Client: The target is bacterial peptide methionine sulfoxide reductase: MPLKKLFHTKILSLKDGSYDVFYYDKRYLLSKQTLLNSKLIKLYAEELGGTGFISLNYYPYIGPGLLRPCEMPEKKVIDFILSMKNQASCKT

The starting minibinder is: NPYARAKRALARLARELERAVDSGKNLPLADRLFRSLARYVRRFEQLVRRARRAGSRRERRRALERIERLARTMERALPMAEEASQ

Modelled complex:
Amino acid sequence: MPLKKLFHTKILSLKDGSYDVFYYDKRYLLSKQTLLNSKLIKLYAEELGGTGFISLNYYPYIGPGLLRPCEMPEKKVIDFILSMKNQASCKT
Amino acid sequence: NPYARAKRALARLARELERAVDSGKNLPLADRLFRSLARYVRRFEQLVRRARRAGSRRERRRALERIERLARTMERALPMAEEASQ
């Protein structure tokens, strides 16, 4: 399955609002807004206690989905969305 | 090159849409810009596929010329979109 199709399914599955997610054992505060009657998704995530940062706009219904990262590589935002977990899944 | 020119115009149009959404002051403009963006992206993708699948040099040239025309159309529309969002 192509990465962009996996990204599409994953980002649409995320609930709107603000909540914690985990990316490789780092905690991020994620914020998701759905705008324009579900035609535009704005997503922002900021690492707590670090400098990591994710920002993107996504138009799920323009063509196969139009992804617009905000001044960062597309690979970075795709990898983040596909790799993040809603819970810390590994306890040390 | 016509791909890059069209991609730049699409990016500018998307930015104006995002500015209109972020301001919250002109929802009809945001809706109009969304419909234009969706239409232009669809047209661009169709033309790219035609250029990739062209069976002759002439067919490929015509597809590229149409991509250039699309870019010019978008560029002409952009000053009005940018002004309206001010």

Consultant: All structures and binding outcomes here are computed predictions rather than measurements.

Client: Is the binder mutant A14→K + L17→M predicted to improve on the starting design?

Consultant: No, it is a large step backward. In the binder's first helix, A14 rests against target R68 and L17 against target Y59, but the mutant has no reliable bound pose. Lysine may repel the arginine, or methionine may fit the tyrosine poorly; the two effects cannot be separated.

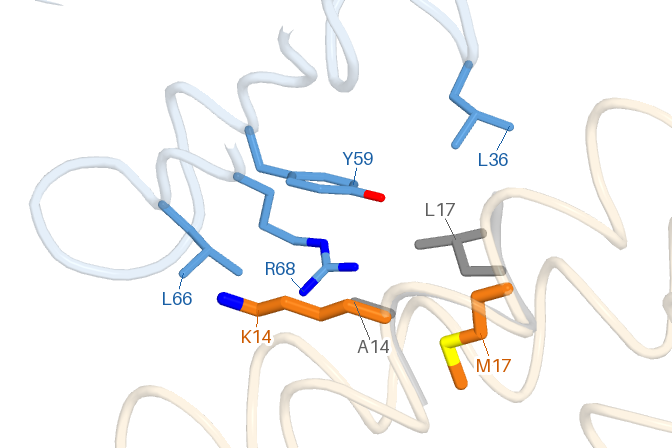
A14→K + L17→M overlaid on the earlier pose, with old side chains gray, new ones orange, and target L36, Y59, L66 and R68 blue. Dashes in these pictures mark polar contacts in a single prediction; the text follows the consensus of the predictions, so the two can differ.

Client: Is A30→M + F34→L better, worse or the same for binding?

Consultant: Far worse, by prediction. In the binder's second helix, A30 only grazes target L36, while F34 lies against target K39, Y59 and I62. With both replacements, the binder cannot be placed with confidence. Added bulk at 30 or altered shape at 34 could be responsible.

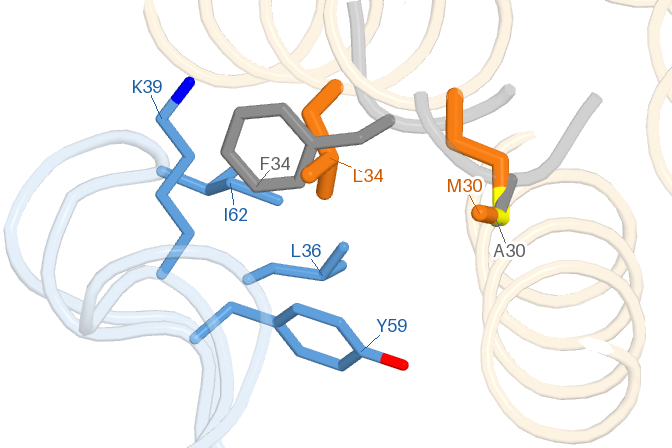
A30→M + F34→L beside target L36, K39, Y59 and I62.

Client: How would you class A14→W + E18→L: stronger binder, weaker binder or no change?

Consultant: A much weaker predicted binder. Binder E18 hydrogen-bonds to target N57 and Y59 and forms a salt bridge with target R68, and the mutant finds no convincing pose. Leucine can make none of those bonds, although tryptophan crowding R68 may also contribute.

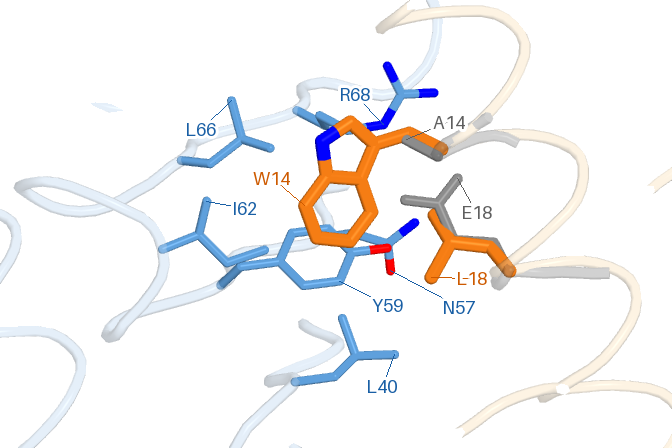
A14→W + E18→L overlaid on the earlier pose, near target N57, Y59, L66 and R68.

Client: Would E18→L + V21→F tighten or loosen the grip on the target?

Consultant: It is expected to loosen it greatly, leaving no dependable pose. Binder position 18 again loses its polar group. Binder V21, on the first helix, sits among target L35, L36 and L40, where phenylalanine suits the greasy chemistry but may be too large. Neither replacement can be blamed alone.

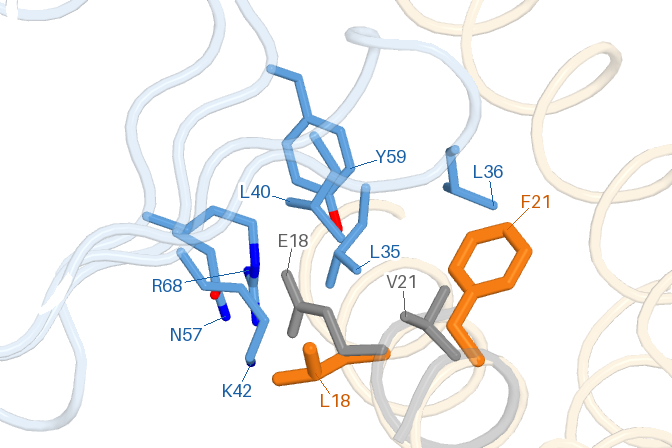
E18→L + V21→F overlaid on the earlier pose, near target L35, L36, L40, N57, Y59 and R68.

Client: Is E18→N alone predicted to be an improvement?

Consultant: No, a step backward, so the starting design remains the current lead. Asparagine keeps the hydrogen bonds to target N57 and Y59 but loses the salt bridge to R68 and the packing against N57. Binder V21 also slips off target L36. This suggests that hydrogen bonding does not fully substitute for a negative charge here.

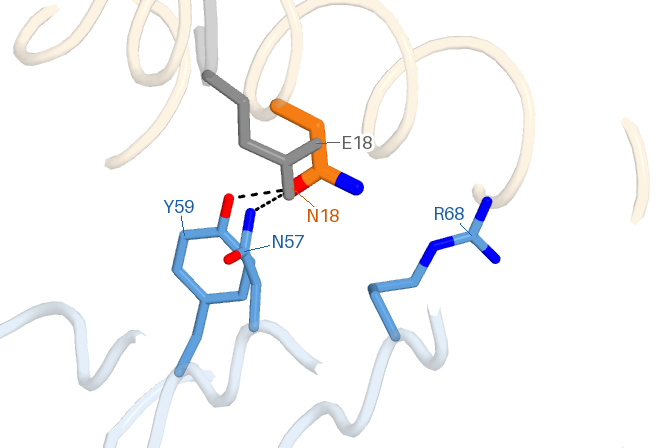
E18→N beside target N57, Y59 and R68.

Client: Does E18→D + D31→S bind better than the current lead, worse or the same?

Consultant: Better, in the prediction, and both replacements carry forward in the current lead. Binder D18 keeps the hydrogen bonds to target N57 and Y59 and the salt bridge to R68, and now packs against that arginine. Binder D22 gains a hydrogen bond to target N57, though binder V21 loses target L36. In the second helix, D31 only brushes target K39, and S31 has no steady contact. The shorter acid at 18 plausibly suits this polar cluster, but its effect is not isolated from the serine's.

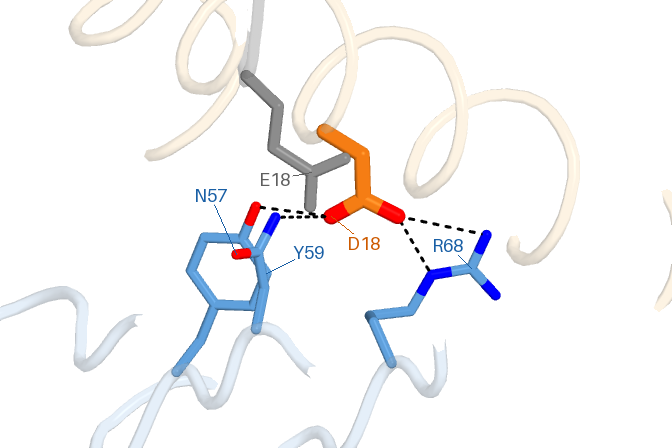
E18→D beside target N57, Y59 and R68.

Client: Where does L37→Y fall: stronger, weaker or unchanged?

Consultant: Much weaker, as modelled. In the current lead, L37 on the second helix touches target I62. Tyrosine keeps that contact and also reaches target L66, so the contacts do not explain the loss. Perhaps a bulky ring with a polar hydroxyl sits awkwardly against these aliphatic side chains.

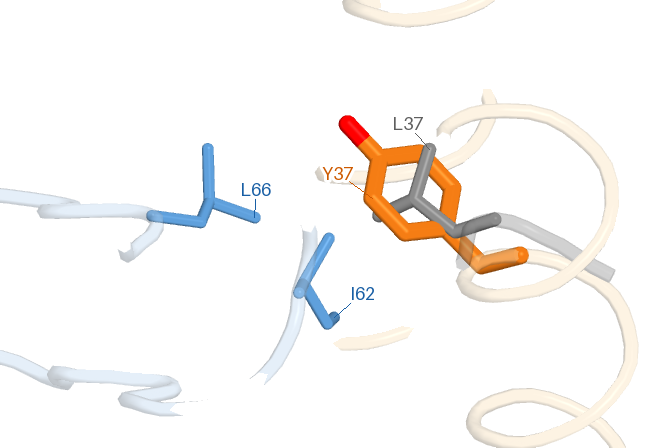
L37→Y beside target I62 and L66.

Client: Would A11→E + A14→P tighten the hold or loosen it?

Consultant: Loosen it, according to the prediction. Binder position 11 hardly reaches target R68 as either alanine or glutamate, so the new charge gains no salt bridge. Binder P14 keeps alanine's contact with R68 and adds target L66. Proline lacks the backbone hydrogen that a helix uses for bonding and may distort the first helix, though the glutamate could share responsibility.

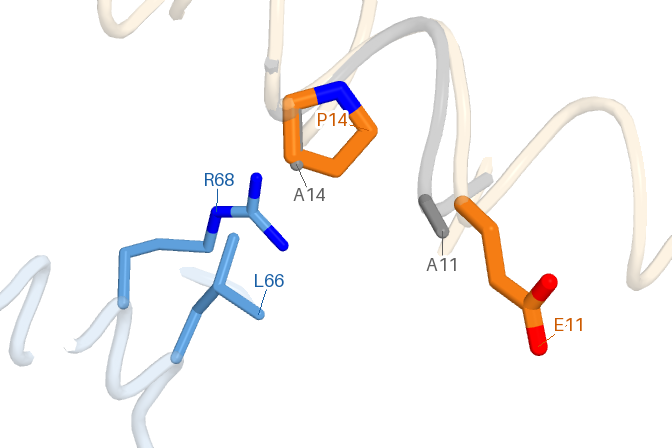
A11→E + A14→P beside target L66 and R68.

Client: Do the predictions make L17→N + F34→Q an improvement on the current lead?

Consultant: No, a major setback. Binder L17 and F34 both press on target Y59, one from each helix, and with amides in their place no trustworthy complex emerges. The likely cost is losing hydrophobic cover over the tyrosine ring, with each replacement's share unknown.

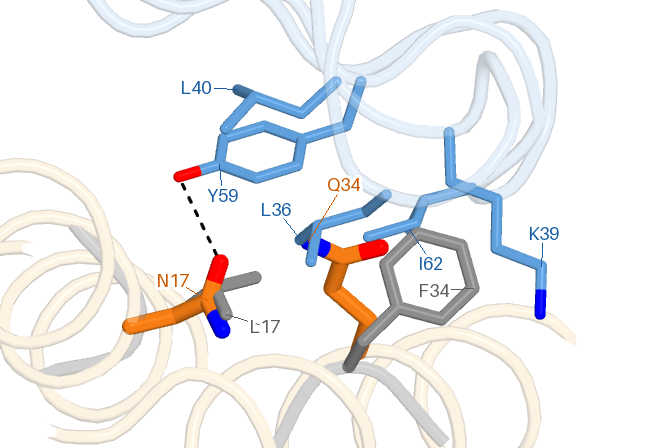
L17→N + F34→Q beside target L36, K39, L40, Y59 and I62.

Client: And L17→D + F34→E: better, worse or the same?

Consultant: Predicted binding is far worse, with no credible pose. An acid at binder position 34 might in principle pair with target K39, but both original residues also pack against target Y59. Burying charges there means stripping away their water, which probably costs more than any pairing returns.

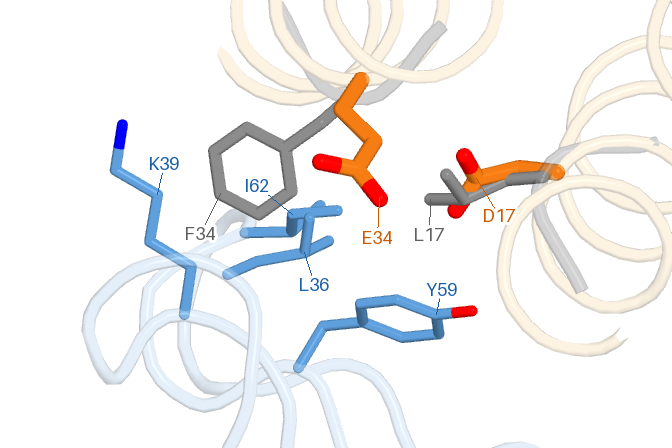
L17→D + F34→E overlaid on the earlier pose, near target L36, K39, Y59 and I62.

Client: Does L17→V count as a stronger binder, a weaker one or no change?

Consultant: A far weaker one, as computed. Leucine reaches target Y59, whereas the valine mutant has no well-defined placement. This single replacement suggests that being hydrophobic is not enough at binder position 17. Valine is shorter and branches next to the backbone, so it may miss the ring or support the helix less well.

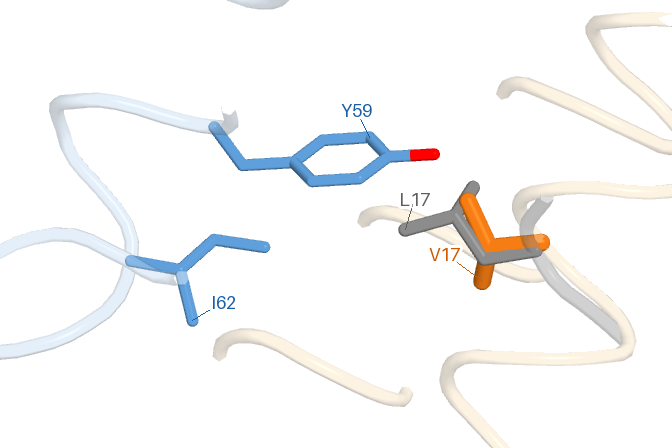
L17→V beside target Y59 and I62.

Client: Would F34→V make the grip tighter or looser?

Consultant: Tighter, by prediction, and it joins E18→D + D31→S in the current lead. Valine still meets target K39 and Y59 but gives up I62. Meanwhile binder A38 gains contact with target I62, and binder V21 with target K42. The smaller side chain may let both helices settle more snugly against the surface.

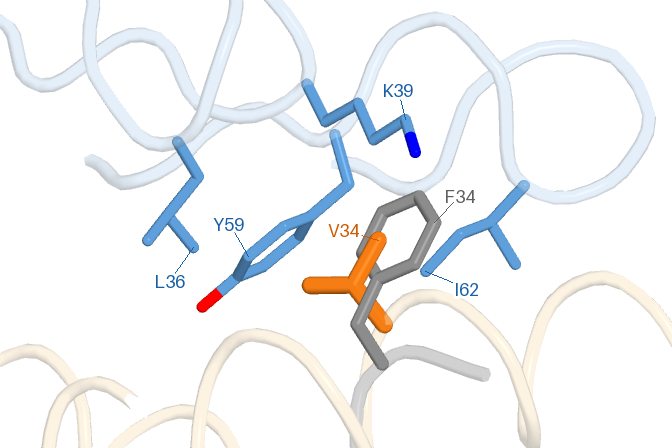
F34→V beside target L36, K39, Y59 and I62.

Client: Is D18→V expected to improve on that lead?

Consultant: No, it falls far behind and yields no reliable pose. Valine cannot reproduce the aspartate's hydrogen bonds to target N57 and Y59 or its salt bridge to R68. With nothing else changed, this points to binder position 18 as a polar anchor.

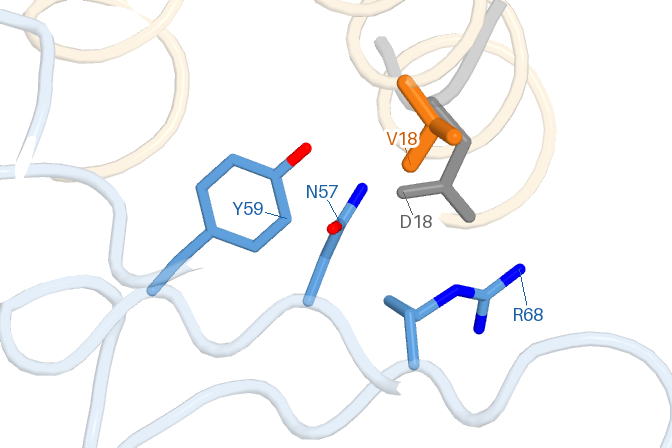
D18→V beside target N57, Y59 and R68.

Client: Is L17→W + E45→L better than the current lead, worse or level with it?

Consultant: Much worse in predicted binding, and its position on the target is uncertain. Tryptophan may be too large for the space binder L17 fills beside target Y59. Binder E45, on the second helix, only skims target G63 and P64, but its replacement cannot be assumed harmless.

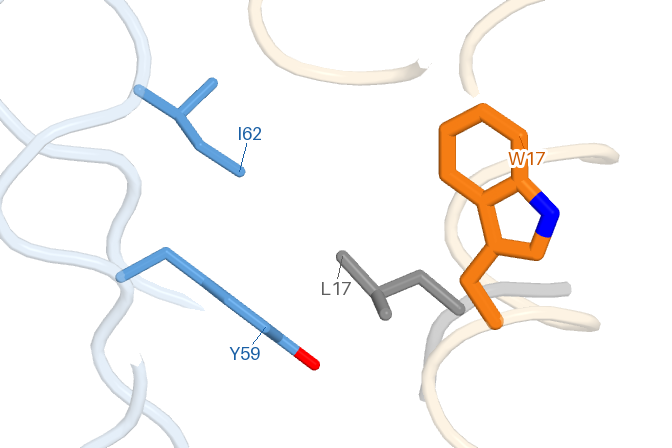
L17→W beside target Y59 and I62.

Client: Which is D18→P + L27→F: stronger, weaker or unchanged?

Consultant: Far weaker, as modelled, without a convincing complex. Proline removes the acid that links to target N57, Y59 and R68, and may bend the first helix too. Binder L27, on the second helix, has only marginal contact with target L36, and the effect of phenylalanine there is unresolved.

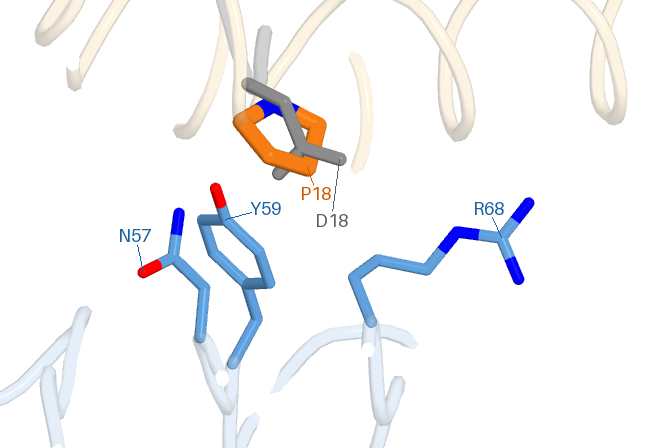
D18→P beside target N57, Y59 and R68.

Client: Would L37→F tighten or loosen the grip?

Consultant: Loosen it, the prediction says, so the current lead stands. Phenylalanine keeps leucine's contact with target I62 and adds L66. Binder L27 gains target L36 and binder V34 gains target I62, while binder V21 loses target K42. The added contacts do not account for the decline. As with tyrosine, a ring here may shift the binder into a less favorable fit.

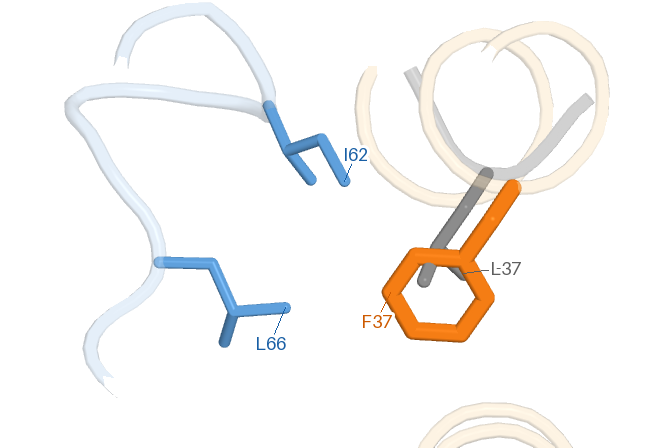
L37→F beside target I62 and L66.

Client: Which design is best overall?

Consultant: The one carrying E18→D + D31→S + F34→V. It has a confidently modelled interface and is predicted to bind far better than the start. Its sequence is: NPYARAKRALARLARELDRAVDSGKNLPLASRLVRSLARYVRRFEQLVRRARRAGSRRERRRALERIERLARTMERALPMAEEASQ

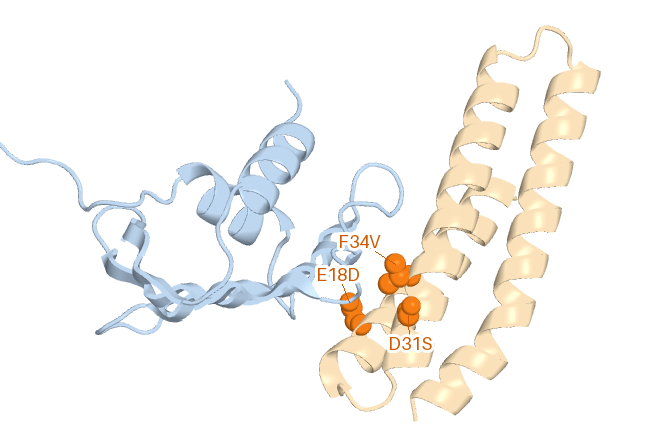
The whole final complex, with the target pale blue, the binder pale orange, and E18→D + D31→S + F34→V as orange spheres.

Client: What does this target want from a binder?

Consultant: The predictions favor an acidic anchor flanked by modestly sized hydrophobic side chains. On the binder's first helix, D18 engages target N57, Y59 and R68, while D22 pairs with target K42 and hydrogen-bonds to N57. Around them, binder A14 meets target R68, binder L17 covers target Y59, and binder V21 rests on target L40 and K42.

On the second helix, they favor valine over phenylalanine at 34, against target K39 and Y59, with binder L37, A38 and V41 gathered around target I62.

They disfavor removing the charge at binder position 18, shortening L17 to valine, and putting an aromatic ring at 37. Prolines in the first helix and polar residues at both 17 and 34 also fare poorly, though that evidence comes only from paired replacements.